# Fitting an antibody to a dinitrogenase iron-molybdenum cofactor biosynthesis protein

How can a binder cover exposed hydrophobic side chains while accommodating the charged, mostly acidic residues around them? This site on a bacterial dinitrogenase iron-molybdenum cofactor biosynthesis protein poses that problem to an antibody Fv.

Target: MKVAVGVNDAGMIASHLGKTKIFLIFSKVGDEVSFVDRRVTDGQHTNHIIDDINDCDAVISGKIGAGMVESLKKINIEAVIQEDIADPFEAVESMKV

Starting antibody: VH: EVQLVQSGAEVKKPGASVKVSCKASGYTFTFYIDHWVRQAPGQGLEWIGGIRSIFGTPKYRRKFQGRVTMTADTSTSTVYMELSSLRSEDTAVYYCTRTEFLEGGQYTDYWGQGTLVTVSS VL: DVQVTQSPSSLSASVGDRVTITCRSSQSLLLANGRNLLSWYLHKPGKAPQLLIYGASNRASGVPDRFSGSGSGTDFTLTISSLQPEDFATYYCLQDGFLPWTFGQGTKVEIK

Computed backbone of the complex, before any changes:
């Protein structure tokens, strides 16, 4: 399972997916989580976000707009809203599969 | 480029504690993990634990659980490892290391110069 | 814990020799994305360890082409194609995909 996490400049989970310029990409197999990639996007519009994570099974971010949730669902990407955990590793570890 | 500078050598008695510091300088990416690794005389490298320093979230090798504490002070860019209830077998060179996770799935790491901790009566 | 076992424990070689060191993991280090979470380090007395190979086969920045890594799953190899004077050191494999990190016991490469 490949999971993208939108992060801010401090490496914390970003408050909004739509303004995210950095994605951390993780592999999750059961309880095992490992880093795969760090992707920097220009973050100018929604299409760049989807292009940067289209190989992932899920994306974690703070707020994710309803239109983005629908767009991600159409390409089999689960949108996971995370407002309680700031640590990207912890957020991926805590995911239910 | 990141440089890691550790505190100086220490001599301790059995049962005491030691706290080793590791100060980072230079540019670093925001996604990294700091680790502590030791080498006892005549032995190989041994991982002690790691900390995601921005979050202060440590994980320890089980054999050190209860004796080790790792902390981070992001305002001074310093990571600490404290080892308590020292025994003679804790005599080792202690290294801090930082793993930075880069684009393209690349890694880079930086190592401190090492800190000799000697535990003797 | 995942254990990694190196072979040999030590070897003697001459400058220009091809050197091969193996590392076997107690569990597969291969991720679903095709990455193997195994690293190789060089360590000289009085110096910090130096990363040579990450992800089983990727040379770290500044590492000479004579160093190569191969293998997948549980069996991994570090090869030094033509040993140089600066390559006499102890080499460690590390599995860095599962906590706790675990090092192999080391392979000391000595001048013949």
């Amino acid at each position: 399972m490949k999971v993208a996490v939108g992060v801010n400049d401090a490496g914390m989970i970003a408050s909004h997916l739509g303004k995210t310029k950095i994605f951390l990409i993780f592999s999750k197999v059961g309880d095992e989580v490992s880093f795969v990639d760090r992707r920097v996007t220009d973050g100018q519009h929604t299409n760049h976000i989807i292009d940067d994570i289209n190989d992932c099974d899920a994306v974690i971010s703070g707020k994710i707009g309803a239109g983005m949730v629908e767009s991600l669902k159409k390409i089999n990407i689960e949108a996971v809203i995370q407002e309680d955990i700031a640590d990207p590793f912890e957020a991926v570890e805590s995911m239910k599969v | 480029e990141v440089q890691l500078v550790q505190s100086g050598a220490e001599v301790k008695k059995p049962g005491a504690s030691v706290k080793v510091s590791c100060k980072a300088s230079g540019y670093t990416f925001t996604f990294y993990i700091d680790h502590w690794v030791r080498q006892a005389p005549g032995q190989g490298l041994e991982w002690i634990g790691g900390i995601r320093s921005i979050f202060g979230t440590p994980k320890y090798r089980r054999k050190f659980q209860g004796r080790v504490t790792m902390t981070a002070d992001t305002s001074t860019s310093t990571v600490y490892m404290e080892l308590s209830s020292l025994r003679s077998e804790d005599t080792a060179v202690y290294y801090c290391t930082r793993t930075e996770f880069l684009e393209g799935g690349q890694y880079t790491d930086y190592w401190g110069q090492g800190t000799l901790v000697t535990v003797s009566s | 814990d995942v254990q990694v076992t190196q072979s040999p424990s030590s070897l003697s070689a001459s400058v220009g020799d091809r050197v091969t060191i193996t590392c076997r993991s107690s569990q597969s280090l291969l991720l679903a994305n095709g990455r193997n979470l195994l690293s190789w380090y060089l360590h000289k007395p009085g110096k910090a360890p130096q990363l040579l190979i990450y992800g089983a086969s990727n040379r770290a920045s500044g590492v000479p082409d004579r160093f190569s890594g191969s293998g997948s799953g549980t069996d991994f190899t570090l090869t030094i194609s033509s040993l140089q004077p600066e390559d006499f050191a102890t080499y460690y494999c590390l599995q860095d995909g599962f906590l706790p990190w675990t090092f192999g016991q080391g392979t000391k490469v000595e001048i013949k």

All structures and outcomes here come from computed models of the interface, not from measurements. Antibody residues are marked heavy or light and numbered sequentially along each chain; all others belong to the target. Each mutant is built on, and compared with, the incumbent, the best design so far.

## Mutant 1

Problem: Heavy Phe55 lies against Met12, Ala86, Asp87 and Pro88, while light Gly97 grazes Val33. What do heavy Phe55Arg and light Gly97Arg do together?

Solution: The pair is predicted to be harmful. No reliable bound arrangement emerges. Arginine may suit the ring's largely nonpolar patch poorly, or crowd the space beside the glycine, but the swaps cannot be separated.

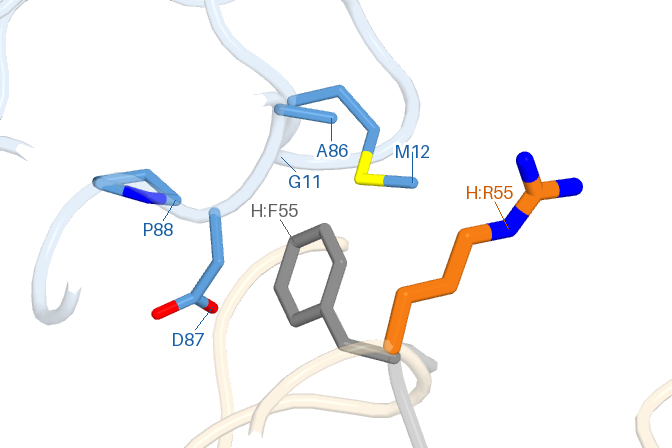
Heavy Phe55Arg near Met12, Ala86, Asp87 and Pro88, with the old side chain gray, the new one orange and target residues blue. The close-ups each come from a single predicted structure, whose polar contacts are dashed; the description keeps to bonds found in a majority of the models.

## Mutant 2

Problem: Heavy Thr30 touches Ala10 and hydrogen-bonds to the Asp9 backbone. Heavy Arg52 rests on Phe89 and forms a salt bridge with Asp87. How do heavy Thr30Tyr and heavy Arg52Tyr fare?

Solution: They are predicted to be very harmful, and the antibody's placement becomes uncertain. Neutral tyrosine cannot keep the salt bridge, though added bulk at heavy position 30 could also matter.

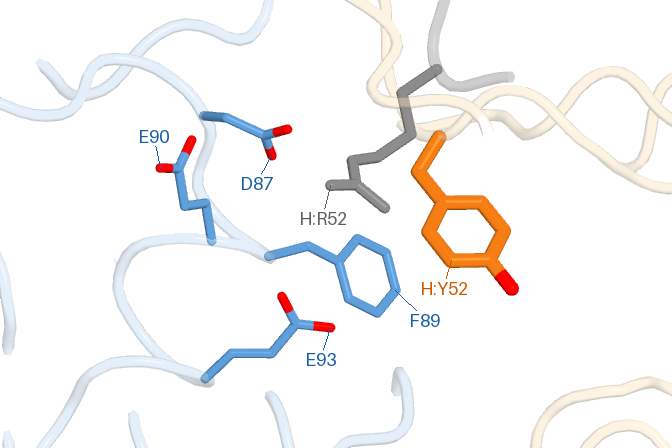
Heavy Arg52Tyr, overlaid on the earlier complex, near Asp87, Phe89, Glu90 and Glu93.

## Mutant 3

Problem: Light Asn33 only brushes Ser27 and Val36. What follows from light Asn33Glu?

Solution: This swap is predicted to be helpful, and the mutant becomes the incumbent. The glutamate lies against Val36 and Lys2, forming a salt bridge with the latter. Its extra length and negative charge probably let it exploit a basic spot on this acidic surface.

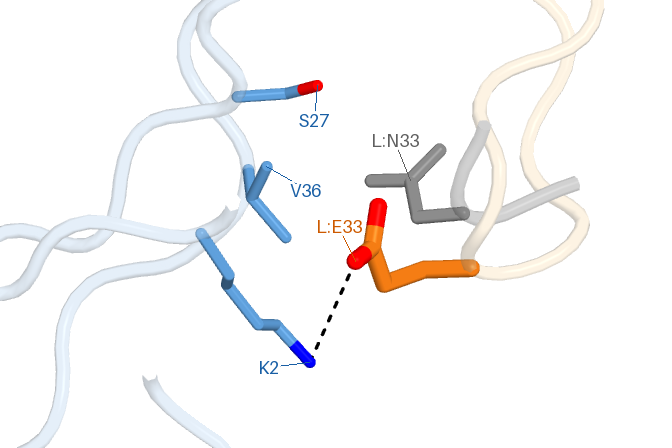
Light Asn33Glu beside Lys2, Ser27 and Val36.

## Mutant 4

Problem: Light Ala32 has no lasting contact with the target. What does light Ala32Asp do?

Solution: It is predicted to be very harmful. The aspartate hydrogen-bonds to the Met1 backbone and polar contacts appear elsewhere, but the first heavy loop loses its packing against Arg38 and Pro88 and its hydrogen bond to Ala10. The whole antibody may shift at that loop's expense.

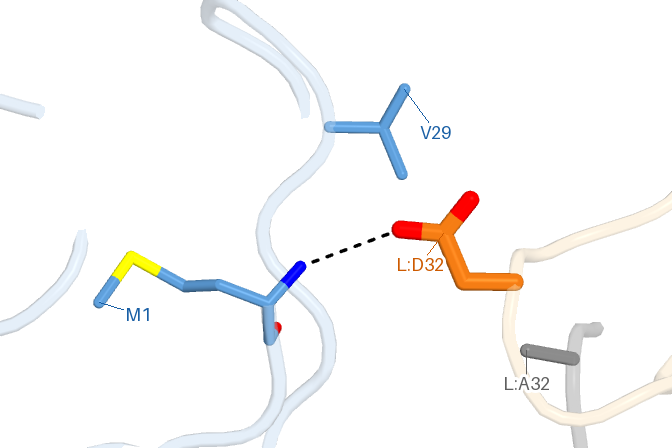
Light Ala32Asp near Met1 and Val29.

## Mutant 5

Problem: Heavy Phe29 nestles among Gly11, Ile22, Leu24 and Arg38. How does heavy Phe29Ser compare?

Solution: The prediction is a harmful change. Serine merely skims Arg38, and nearby heavy Phe31 loses Phe26 and Pro88. A small polar group apparently cannot replace the ring's packing, despite new contacts elsewhere.

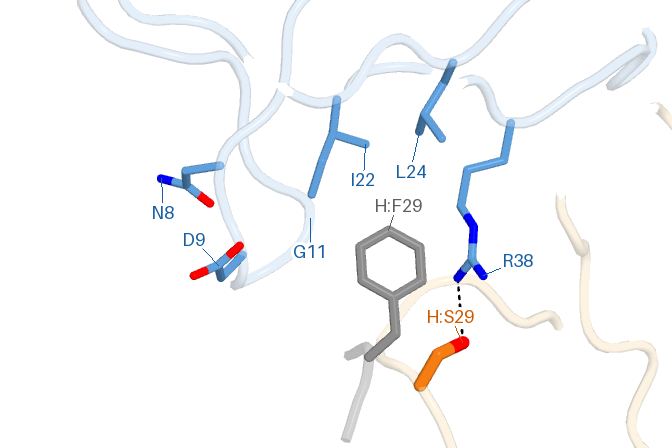
Heavy Phe29Ser among Gly11, Ile22, Leu24 and Arg38.

## Mutant 6

Problem: Heavy Phe29 occupies that same patch, heavy Thr30 hydrogen-bonds to the Ala10 backbone, and light Ala32 lacks a stable partner. What comes of combining heavy Phe29Ser, heavy Thr30Asn and light Ala32Asp?

Solution: The combination is predicted to be very harmful, with no dependable model of the complex. Heavy Phe29Ser and light Ala32Asp are each unfavorable alone, so their costs may persist here.

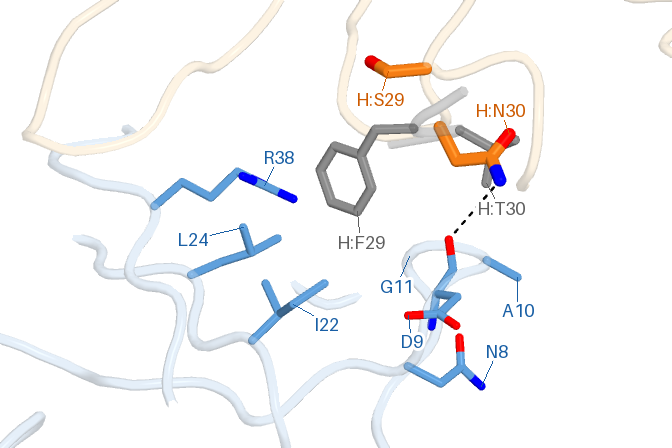
Heavy Thr30Asn and heavy Phe29Ser near Ala10, Ile22, Leu24 and Arg38.

## Mutant 7

Problem: Heavy Thr30 bonds to Ala10, while neither heavy Tyr107 nor light Ala32 consistently meets the target. What about heavy Thr30Asn, heavy Tyr107Ile and light Ala32Asp?

Solution: Together they are predicted to be helpful, and all three enter the incumbent. The asparagine touches Ala10 without the hydrogen bond, the other two still lack steady partners, and light Leu31 gains Val36. These contacts do not explain the gain, and no single swap earns the credit. Given mutant 4, the effect of light Ala32Asp seems to depend on context.

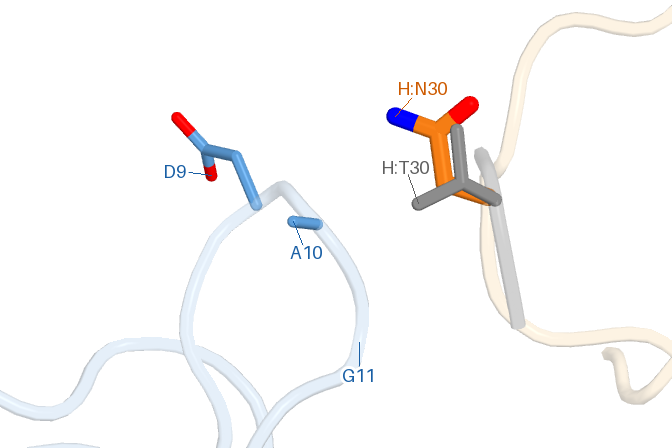
Heavy Thr30Asn beside Asp9, Ala10 and Gly11.

## Mutant 8

Problem: Heavy Arg52 pairs with Asp87 and lies along Phe89. What is the effect of heavy Arg52Met?

Solution: Methionine is predicted to be harmful here. It keeps Phe89 but loses Asp87, although heavy Lys59 gains a salt bridge with Glu93. This suggests that the position needs a positive charge as well as a long side chain.

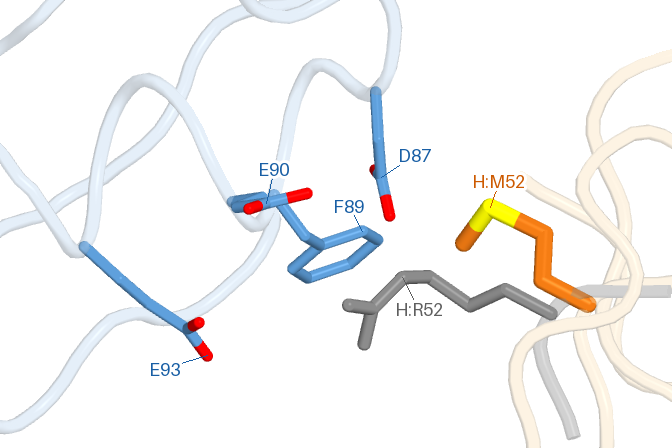
Heavy Arg52Met near Asp87, Phe89, Glu90 and Glu93.

## Mutant 9

Problem: Heavy Gly104 hydrogen-bonds through its backbone to Asp37. How does heavy Gly104Asn turn out?

Solution: A very harmful effect is predicted, and the antibody cannot be placed with confidence. Glycine permits tight approaches and unusual backbone angles, either of which this bond may require.

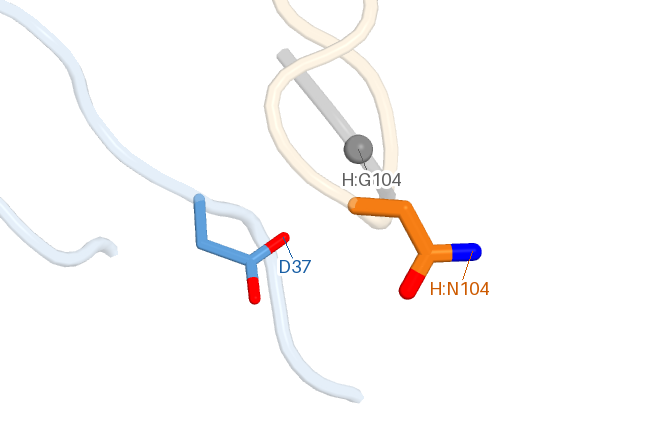
Heavy Gly104Asn beside Asp37.

## Mutant 10

Problem: Heavy Phe31 contacts Gly11, Leu24, Pro88 and Phe89. Heavy Leu102 shares a backbone hydrogen bond with Arg38, and light Gly97 skims Val33 and Ser34. What do heavy Phe31Val, heavy Leu102Pro and light Gly97Ser produce?

Solution: The set is predicted to be harmful. Valine misses Pro88, proline loses the backbone bond, and serine only grazes Ser34. Valine's shorter reach and proline's missing amide hydrogen are both plausible causes.

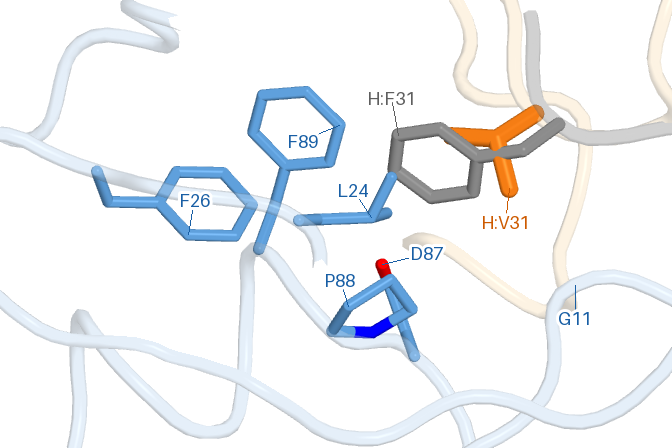
Heavy Phe31Val among Gly11, Leu24, Pro88 and Phe89.

## Mutant 11

Problem: Heavy Ile33 leans on Phe89. What happens with heavy Ile33Thr?

Solution: The swap is predicted to be harmless but no improvement, so the incumbent stays. Threonine lets go of Phe89, while heavy Lys59 pairs with Glu93 and light-chain contacts shift. The lost packing appears dispensable or compensated.

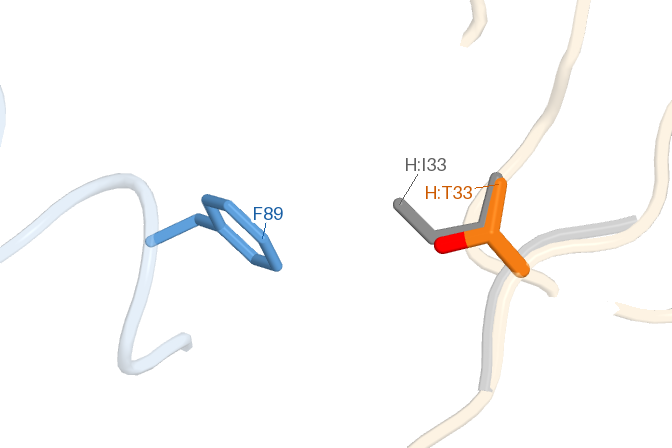
Heavy Ile33Thr beside Phe89.

## Mutant 12

Problem: Heavy Ile54 touches Met12, and the heavy Gly104 backbone bonds to Asp37. How do heavy Ile54Leu and heavy Gly104Arg compare?

Solution: Jointly they are predicted to be harmful. Leucine keeps Met12 and adds Gly11, but arginine loses the backbone bond and scarcely meets Asp37, despite their opposite charges. Mutant 9 makes losing glycine the likelier cause.

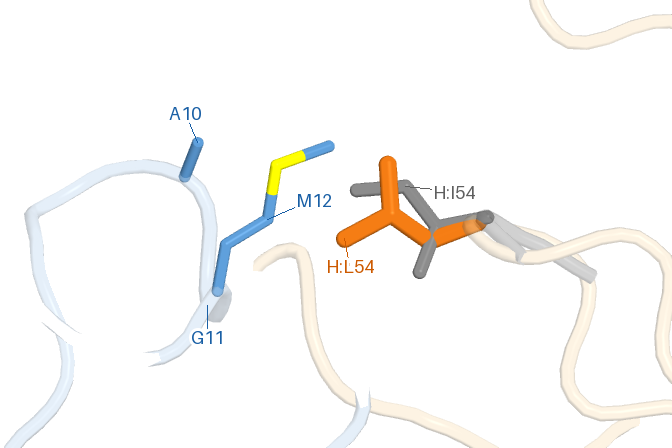
Heavy Ile54Leu near Ala10, Gly11 and Met12.

## Mutant 13

Problem: Heavy Ile33 touches Phe89, whereas heavy Pro58 has no regular target partner. What results from heavy Ile33Thr with heavy Pro58Thr?

Solution: This pairing is predicted to be helpful, and both swaps join the incumbent. Neither threonine holds a target contact. However, heavy Thr57 now hydrogen-bonds to Asp87 and touches Glu90, and heavy Arg52 adds a salt bridge with Glu90. Since heavy Ile33Thr alone is neutral, replacing proline probably makes the difference, perhaps by letting the loop settle toward these acids.

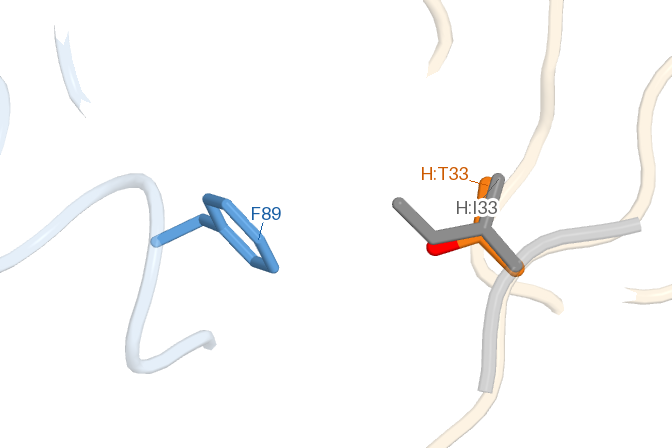
Heavy Ile33Thr next to Phe89.

## Mutant 14

Problem: Heavy Arg52 now bridges Asp87 and Glu90 while touching Phe89. Heavy Leu102 brushes Phe35, Asp37 and Arg38. What do heavy Arg52Met and heavy Leu102Thr do?

Solution: They are predicted to be very harmful, leaving no trustworthy complex to inspect. Removing the charge behind both salt bridges is a likely cause, consistent with mutant 8, though the threonine may contribute.

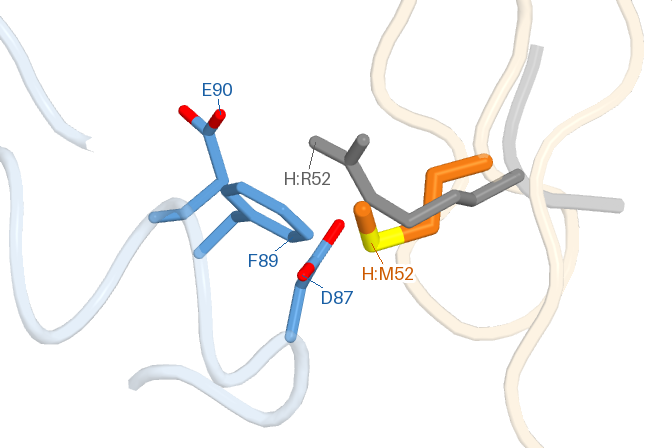
Heavy Arg52Met, overlaid on the earlier complex, near Asp87, Phe89 and Glu90.

## Mutant 15

Problem: Light Leu31 contacts Ser27 and Ser34, and light Asp32 touches Lys2. Light Glu33 pairs with Lys2 and Arg39 but sits near the like charges of Asp37 and Asp55. How do light Leu31Pro, light Asp32Gly and light Glu33Asp fare?

Solution: The trio is predicted to be harmless, roughly matching the incumbent, which stays. Proline and glycine make only glancing contacts, and the shorter aspartate touches Lys2 without either salt bridge. Light Gln27 gains a hydrogen bond to target Glu32, but the contacts do not fully explain the tie.

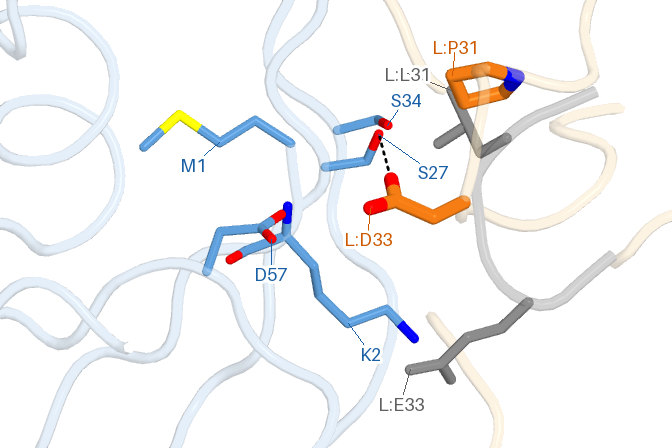
Light Glu33Asp and light Leu31Pro near Lys2, Ser27, Ser34 and Asp57, with the old antibody overlaid on the new complex.

## What this target wants

The best design is mutant 13, predicted to be far better than the start. It carries heavy Thr30Asn, Ile33Thr, Pro58Thr and Tyr107Ile, with light Ala32Asp and Asn33Glu.

Final antibody: VH: EVQLVQSGAEVKKPGASVKVSCKASGYTFNFYTDHWVRQAPGQGLEWIGGIRSIFGTTKYRRKFQGRVTMTADTSTSTVYMELSSLRSEDTAVYYCTRTEFLEGGQITDYWGQGTLVTVSS VL: DVQVTQSPSSLSASVGDRVTITCRSSQSLLLDEGRNLLSWYLHKPGKAPQLLIYGASNRASGVPDRFSGSGSGTDFTLTISSLQPEDFATYYCLQDGFLPWTFGQGTKVEIK

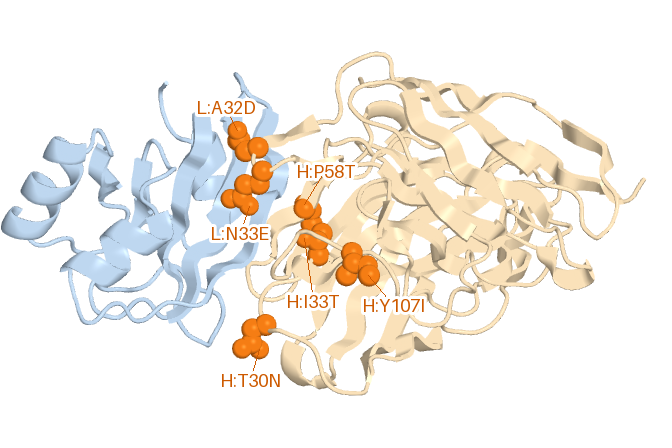
The final complex, with the target pale blue, the antibody pale orange and side chains that differ from the start as orange spheres.

The predictions favor aromatic rings over the target's nonpolar patches: heavy Phe31 on Leu24, Pro88 and Phe89, heavy Phe55 on Met12 and Pro88, and heavy Phe101 on Phe35 and Phe89. Heavy Phe29, against Arg38, is the only one of these tested alone.

Around the rings, they favor complementary polar groups. Heavy Arg52, Thr57 and Lys59 meet the acidic cluster of Asp87, Glu90 and Glu93. Light Arg35 pairs with Asp37, and light Glu33 with Lys2 and Arg39, although aspartate is tolerated at light position 33 in a remodelled loop. Backbone shape seems to matter too, with glycine preferred at heavy position 104 and threonine over proline at heavy position 58, at least alongside heavy Thr33.

The predictions argue against shrinking heavy Phe29, neutralizing heavy Arg52 or giving heavy Gly104 a side chain. They also advise caution in replacing heavy Phe31 or Phe55, and in introducing light Ala32Asp on its own.